Target, an anti-sigma regulatory factor from a Clostridiales bacterium: MNNDIITLIVPAKPEYVMIARLTSAAFASRLGFDVDQIEDIKMSVAEAIILILNQAVKPRELLIKFKHLNQDIHIDITGQGDWIETNISSQDIDHAQLSRYILGSMMDEVEFKTDNGIMRAICMHKGCGGSS

Starting design, a 93-residue minibinder: SNRVRREELGKKNIKAAVDGDGNQHLEFEAEGKAFALRVAPRAVEFFRKTPEGENLIVRLTPSTELSEEEFQDHLENVRHFWRKMQAQAERDQ

Computed backbone of the complex, before any changes:
Amino acid sequence: MNNDIITLIVPAKPEYVMIARLTSAAFASRLGFDVDQIEDIKMSVAEAIILILNQAVKPRELLIKFKHLNQDIHIDITGQGDWIETNISSQDIDHAQLSRYILGSMMDEVEFKTDNGIMRAICMHKGCGGSS
Amino acid sequence: SNRVRREELGKKNIKAAVDGDGNQHLEFEAEGKAFALRVAPRAVEFFRKTPEGENLIVRLTPSTELSEEEFQDHLENVRHFWRKMQAQAERDQ
Repeated sequence: MNNDIITLIVPAKPEYVMIARLTSAAFASRLGFDVDQIEDIKMSVAEAIILILNQAVKPRELLIKFKHLNQDIHIDITGQGDWIETNISSQDIDHAQLSRYILGSMMDEVEFKTDNGIMRAICMHKGCGGSS
Repeated sequence: SNRVRREELGKKNIKAAVDGDGNQHLEFEAEGKAFALRVAPRAVEFFRKTPEGENLIVRLTPSTELSEEEFQDHLENVRHFWRKMQAQAERDQ
């Protein structure tokens, strides 16, 4: 397999979660992931996006990169553009506690990249040989 | 820490059930902590379990801060997580 990269830039809005999910599924299918693994990847993308959107501030856009590296799929979801205030109180730590176990059960590894208590990016990977 | 590795979570003592109303319940231990999860059509509740009882740490419902679409996406992910944990519990029996 070569080192293919798919890059999406979407508005940071719930309406665009489906585009990211479908892209992840198509790419994972091309890379040889099975049906259960593809579901894990799709759900992880959705969960990660929603975690970024449900904070005290959120970005204008999401930069989403899907990479094939070392027989793994790597998915980087990064908030970009202006970050604007939401009407959400500082409860993001509580949501992240559940999301930690959801994402951790579905992906081999998840990294939450925070700055001043705000999650700016989520980076994840999963191998074809990995199982839950 | 800001990093989670699936193999280091140490998930154990997993108990998954569905009650008479169709609501999904889950108990598990991970990272040396005990948790309970309750999943209903309009609410997801996540608890830390201690000898003194259950302490609510996450409650997700549709609201002005969590749109209906966002809630339904979360609910779908939580139900998928519940099924994965149920399958693991069955394997661990």

The site ran from an exposed target strand, Asp108 to Phe112, across a helix carrying His95, Leu98, Arg100 and Tyr101, to another bearing Met43, Glu47 and Ile50. The binder's first strand paired with the target strand, its sheet covered the Tyr101 helix, and its own helix lay along the Met43 side. All structures and binding outcomes here came from computation, and none was measured.

The starting design served as the current lead, and the first candidate made the swap Glu31Gln. This binder loop glutamate had formed a salt bridge with target Arg100, and both packed against and hydrogen-bonded to target Tyr101. Put simply, the swap was predicted to make the binder stick far less tightly. Glutamine kept the hydrogen bond but lost the packing and the salt bridge. Since the two side chains are similar in size, the negative charge was probably what mattered.

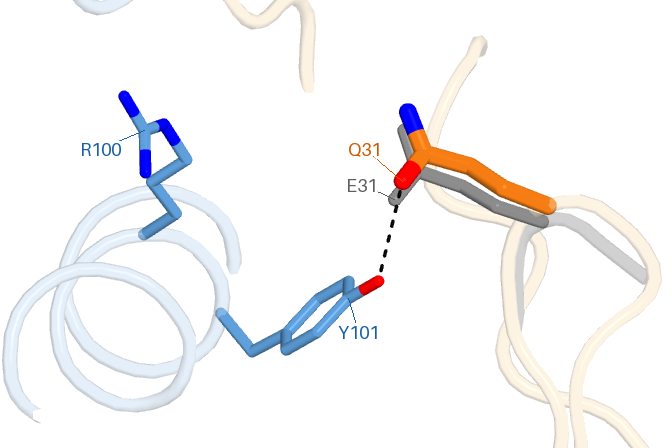
Glu31Gln beside target Arg100 and Tyr101, with the old side chain in gray, the new one in orange and target residues in blue. Throughout, dashed lines are the polar contacts of just the one model drawn; the text follows the consensus of the predictions, so the two can differ.

Next came Ser1Asp, at the binder's N-terminus, where serine had made a backbone hydrogen bond to target Arg100. The model flagged a possible affinity loss. Aspartate kept that bond, while binder Glu76, far away, lost its contact with target Met43. The contacts offered no clear explanation.

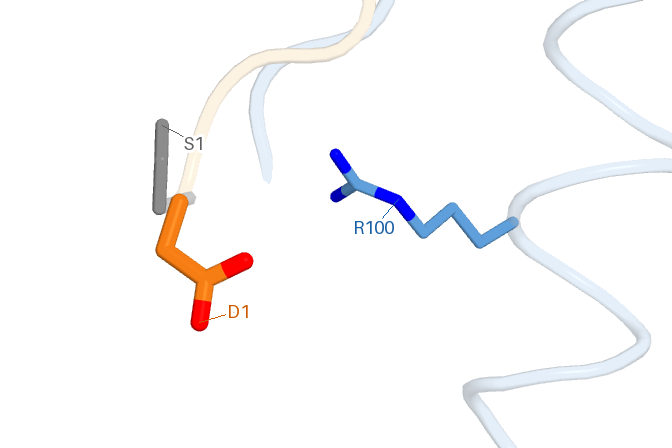
Ser1Asp with target Arg100.

Lys11Phe/Leu66Pro/His74Phe changed two binder loops and the helix. Lys11 had grazed target Ser105 and Leu66 target Asn54, while His74 had hydrogen-bonded to target Glu47 and leaned on Ile50. With these swaps in, predicted affinity was about unchanged, so the current lead stayed. Phe11 met target Tyr101 and Ser105, Phe74 turned to His95 and Leu98, and Pro66 found no lasting partner. New aromatic packing may have offset lost hydrogen bonds, including one from binder Asn77.

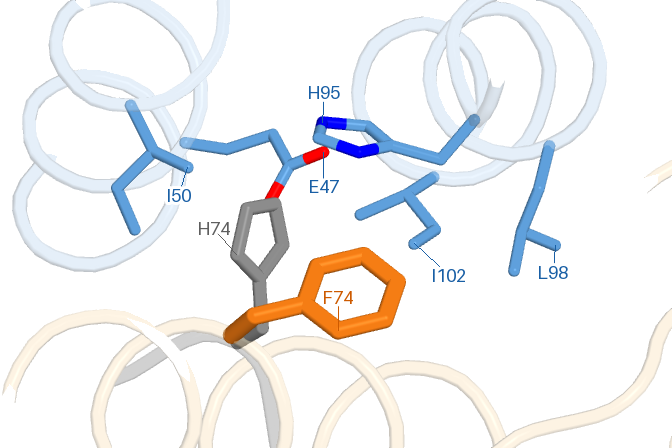
His74Phe among target Glu47, Ile50, His95, Leu98 and Ile102.

Arg3Tyr replaced an arginine in the binder's first strand that had formed salt bridges with target Glu109 and Glu111. If this swap was made, the binder was expected to bind worse. Tyrosine lay against both glutamates and hydrogen-bonded to Glu111, but a neutral ring apparently could not stand in for a positive charge on this acidic edge.

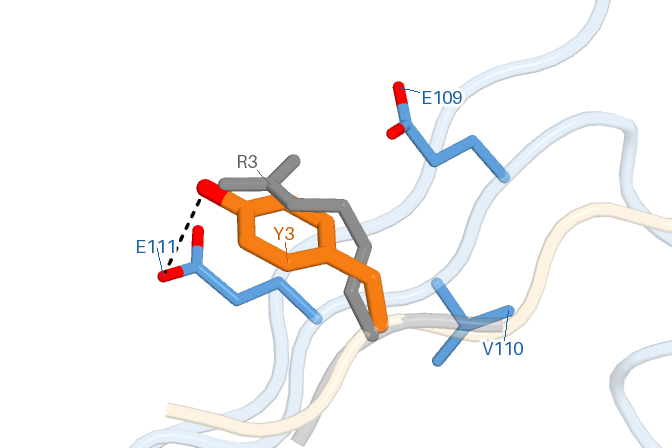
Arg3Tyr next to target Glu109, Val110 and Glu111.

Asn77Phe fell in the binder's helix, where asparagine had rested on target Met43 and hydrogen-bonded to its backbone and to Glu47. Carrying it, the binder was predicted to bind far worse than the current lead. The ring reached target Met43, Glu47, Ile102, Leu103 and Met106, but binder Phe81 came off target Tyr101, and binder Leu9 off Gly104. Phenylalanine was probably too bulky here, gaining its contacts at the expense of others.

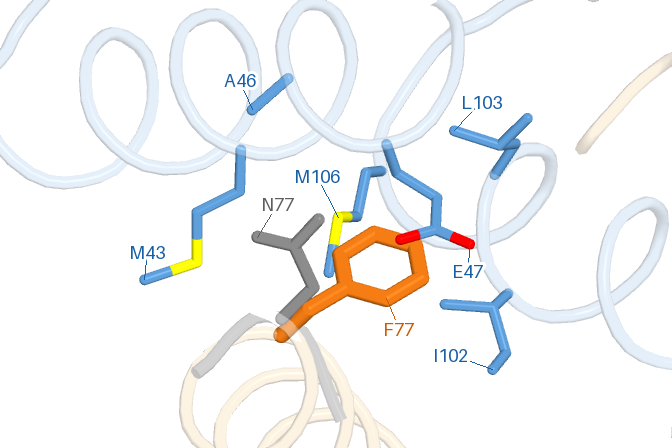
Asn77Phe surrounded by target Met43, Ala46, Glu47, Ile102, Leu103 and Met106.

Leu37Arg altered a binder sheet residue that had rested on target Leu98. In short, the modelled binder stuck much less tightly. Arginine formed a salt bridge with target Glu47, but the binder shifted, and its Glu31 and Phe35 left target Tyr101. A long, charged side chain likely suited this hydrophobic spot poorly, even with a partner in reach.

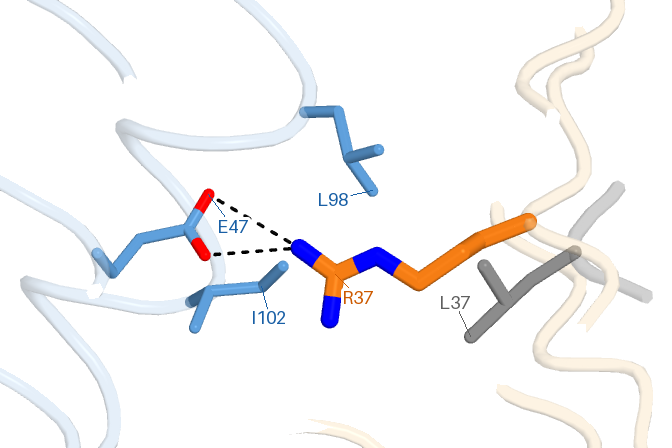
Leu37Arg with target Glu47, Leu98 and Ile102, the old binder laid onto the new pose.

Val4Thr traded a methyl group for a hydroxyl in the binder's first strand. Valine had packed against target Arg100 and paired its backbone with target Val110. The prediction here was a large affinity loss. Threonine held no stable contact, the binder moved, and its Arg6 lost backbone pairing with target Asp108. Because the shapes are so alike, the nonpolar surface of valine seemed to be what seated the strand.

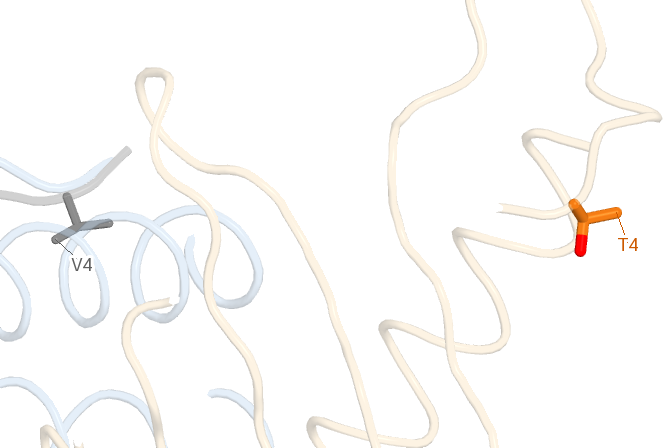
Val4Thr with the old binder laid onto the new pose and no target residue close enough to be drawn.

Ser1Asp/Glu70Leu/His74Phe combined the N-terminal swap with two in the binder's helix. On the target, Ser1 had bonded to Arg100, Glu70 had touched Pro14, and His74 had met Glu47 and Ile50. Once all three were in the sequence, computed affinity was far lower. Asp1 added a salt bridge to target Arg100, but Leu70 only brushed Pro14 and Met18, and Phe74 sat on Val17, suggesting the helix had moved. Ser1Asp had already been unfavorable alone, though the larger drop could not be pinned on one swap.

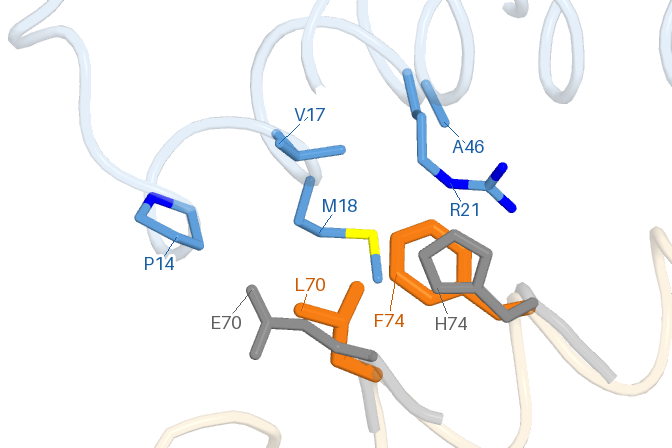
His74Phe and Glu70Leu with target Pro14, Val17, Met18, Arg21 and Ala46, the old binder laid onto the new pose.

The next candidate was Arg6Lys/Ala30Val/Glu70Met. The binder's loop residue Arg6 had held target Asp108 by a salt bridge and backbone pairing, its sheet residue Ala30 had touched target Tyr101, and its Glu70 target Pro14. With these made, the binder was expected to bind worse. Lys6 kept the pairing but lost the salt bridge and came near the like charge of target Lys126. Val30 stayed on Tyr101, though binder Glu31 stopped packing there, and Met70 spread over target Pro14, Ile50 and Leu53. The losses may have outweighed that extra packing.

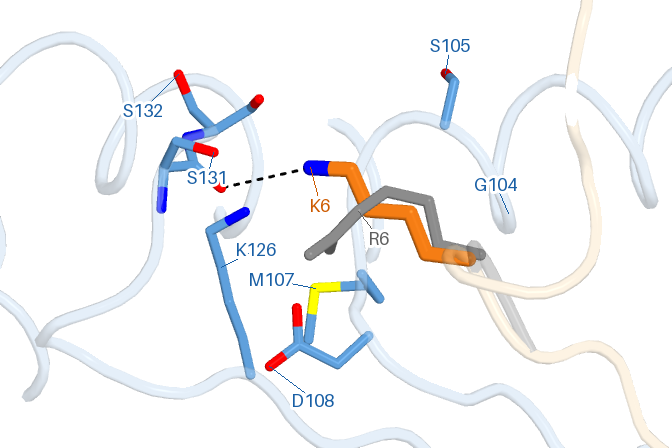
Arg6Lys near target Gly104, Ser105, Asp108 and Lys126.

Ala30Val then appeared alone, replacing the small binder side chain that faced target Tyr101. Carrying it, the binder was predicted to bind worse than the current lead. Valine still touched the ring, but the binder shifted and its Glu31 lost hold of both target Arg100 and Tyr101. There was probably little room for more than a methyl group.

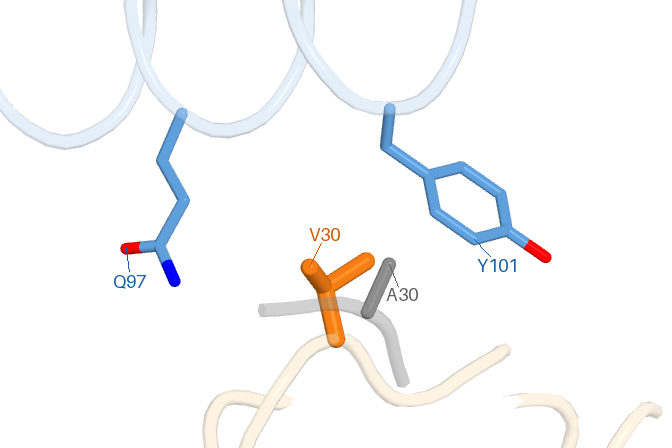
Ala30Val with target Gln97 and Tyr101, the old binder laid onto the new pose.

Asp73Thr changed a binder helix residue that had only skimmed target Val17, Arg21 and Ile50. Put simply, the modelled binder stuck about as tightly as before, and the swap was not kept. Threonine packed against target Ala46 and Ile50, evidently adding too little to matter.

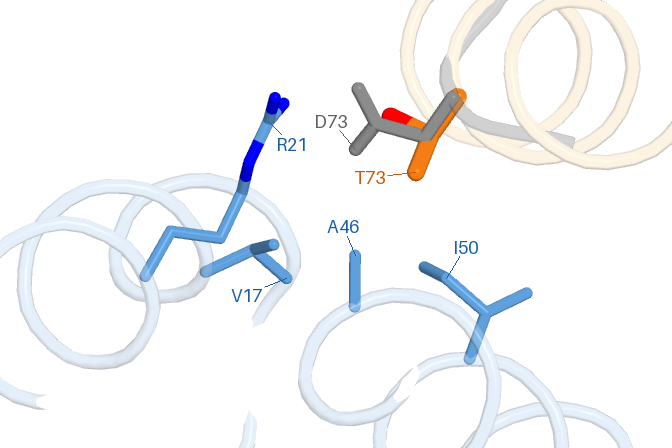
Asp73Thr among target Val17, Arg21, Ala46 and Ile50.

Arg5Tyr/Ala30Met/Phe35Met involved three binder strands. Arg5 had formed a salt bridge with target Glu109, while Ala30 and Phe35 had both lain against target Tyr101. This set was flagged for a large predicted affinity loss. Tyr5 hydrogen-bonded to Glu109 in place of the salt bridge, Met30 stayed on Tyr101, and Met35 lost contact with the target. Lost charge, crowding and a missing aromatic partner could all have contributed.

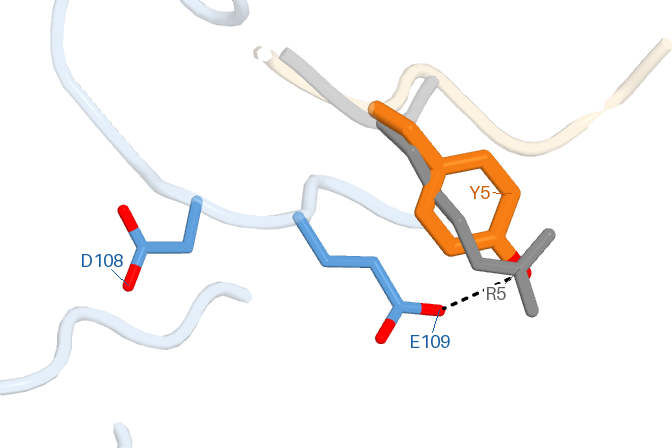
Arg5Tyr beside target Asp108 and Glu109.

In Arg6Val/Asn77His/Phe81Tyr, the binder's Arg6 had gripped target Asp108, its Asn77 had bonded to target Met43 and Glu47, and its helix residue Phe81 had covered target Tyr101, Ile102 and Ser105. With these swaps in place, predicted affinity was much lower. Val6 lost both the salt bridge and the backbone pairing, whereas His77 still bonded to Glu47 and Tyr81 kept the same partners. Position 6 was a plausible cause, though no candidate isolated it.

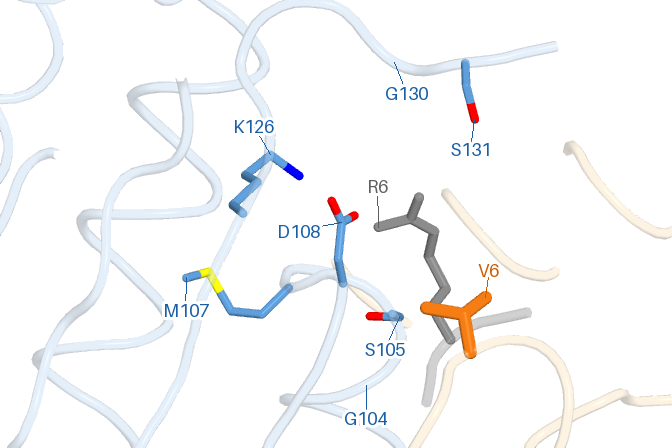
Arg6Val near target Gly104, Ser105, Met107 and Asp108.

Glu70Leu was then tried by itself, at the binder helix position where glutamate had lain against target Pro14. If this swap alone was made, the binder was expected to bind better, and it became the current lead. Leucine kept Pro14 and added target Leu53. Elsewhere, binder Lys11 gained a hydrogen bond to target Ser105, and binder Asn77 lost its bond to the Met43 backbone. A nonpolar side chain likely suited the Pro14 and Leu53 patch better than a charge, a benefit that other swaps may have masked in the earlier leucine and methionine combinations.

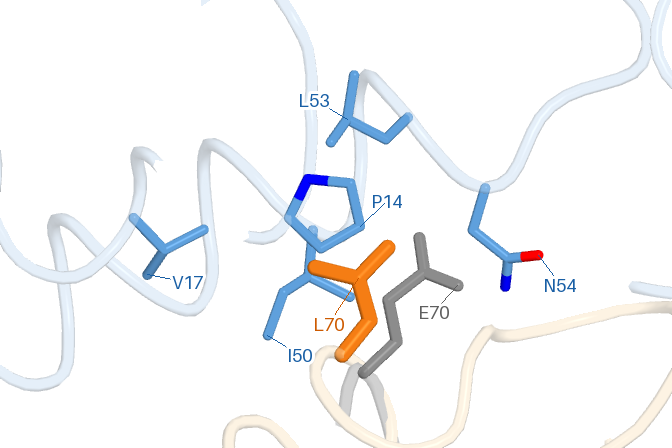
Glu70Leu among target Pro14, Val17, Ile50, Leu53 and Asn54.

On that background came Glu65Phe/His74Phe/Asn77Val. The binder's loop residue Glu65 had been only loosely near target Asn54 and Ile88. Its His74 had touched target Ile50 and His95, its Asn77 target Met43, and both had hydrogen-bonded to target Glu47. Carrying all three, the binder was predicted to bind better than the current lead, and replaced it. On the target, Phe65 settled on Ile50, Asn54 and His95, Phe74 on Glu47 and His95, and Val77 on Met43 and Glu47. Binder Thr64 and Leu66 also gained backbone hydrogen bonds to target Asn54. Broader nonpolar packing probably repaid the lost Glu47 bonds, with valine fitting where phenylalanine had seemed too large, but the credit belonged to the set.

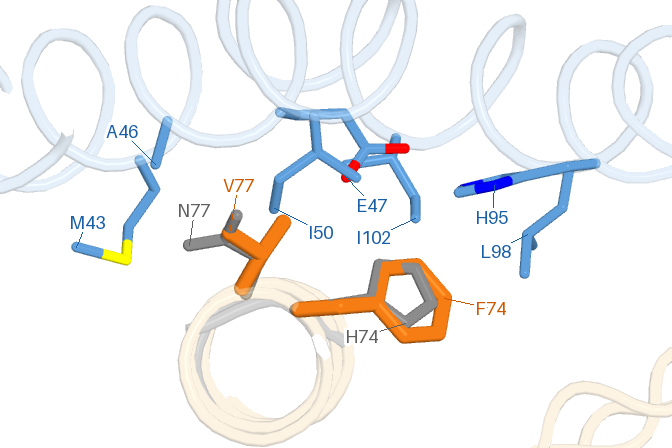
His74Phe and Asn77Val with target Met43, Glu47, Ile50, His95 and Leu98.

Glu69Asn removed a binder helix charge that had sat close to the like charge of target Glu15. The model flagged it as making little difference to affinity, so the current lead stood. Asparagine made no persistent contact, and the repulsion it relieved had presumably been weak.

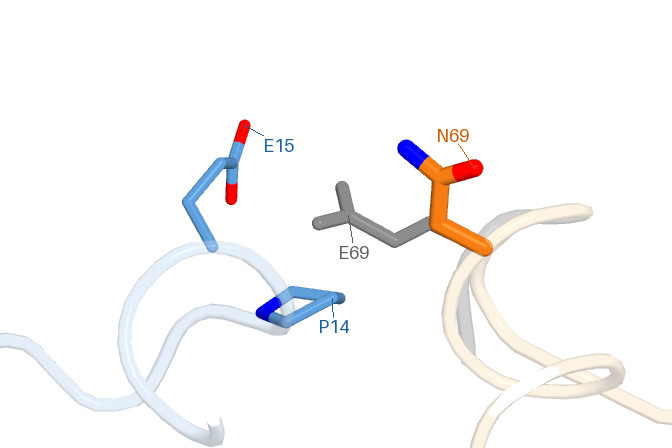
Glu69Asn near target Pro14 and Glu15.

Arg5Phe/Leu9Phe/Leu37Phe put rings at three binder positions. Arg5 had formed its salt bridge with target Glu109, the loop residue Leu9 had packed on target Tyr101 and Gly104, and Leu37 on target Leu98. Once these were in, computed affinity was lower. Phe37 kept Leu98, but Phe5 scarcely reached the acidic strand, Phe9 lost contact, and binder Arg6 lost its salt bridge to target Asp108. A weaker hold on that strand was one likely contributor.

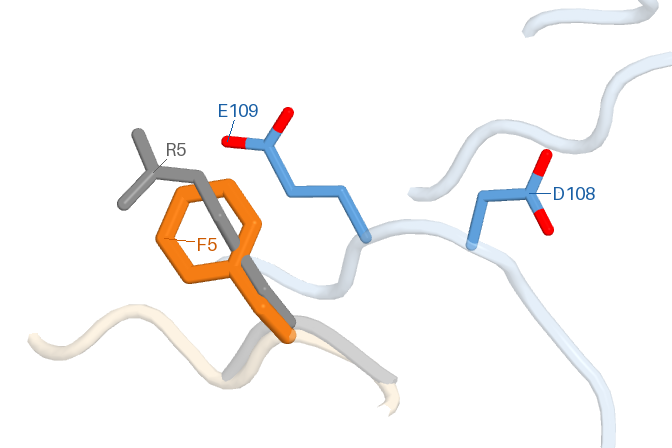
Arg5Phe beside target Asp108 and Glu109.

The best design overall carried Glu65Phe/Glu70Leu/His74Phe/Asn77Val. It was predicted to bind far better than the start, with a confidently modelled interface.

Final design: SNRVRREELGKKNIKAAVDGDGNQHLEFEAEGKAFALRVAPRAVEFFRKTPEGENLIVRLTPSTFLSEELFQDFLEVVRHFWRKMQAQAERDQ

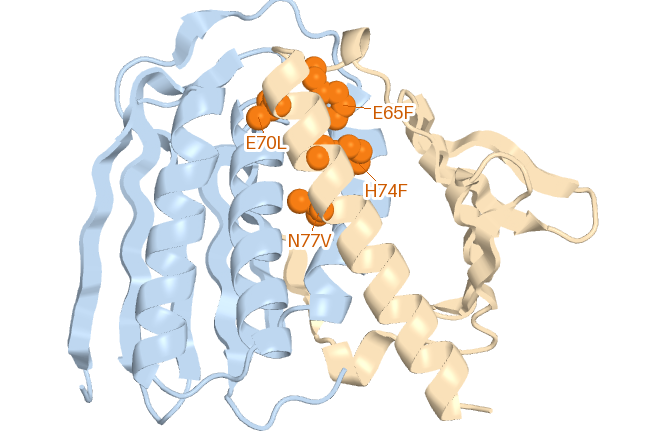
The final complex, with the target in pale blue, the binder in pale orange and side chains that differ from the start as orange spheres.

The predictions favored different chemistry on each part of this target. Its acidic strand, with Asp108, Glu109 and Glu111, was best met by backbone pairing, arginine at binder position 3 and probably at 5 and 6, and nonpolar valine at 4. Around target Arg100, Tyr101 and Leu98, they favored a negative charge at binder position 31, a small alanine at 30 and a hydrophobic residue at 37, with binder Leu9, Phe28, Phe35, Phe46 and Phe81 retained around the tyrosine.

The predicted gains came from nonpolar coverage of the target surface spanning Pro14, Met43, Ile50, Leu53 and His95: leucine at binder position 70, then phenylalanines at 65 and 74 together with valine at 77. The models disfavored neutralizing the salt bridges, adding bulk at 30, a large ring at 77, polarity at 4, arginine at 37 and aspartate at 1. Extra contacts were of little use when they came at the cost of the hold on target Tyr101 or the strand pairing.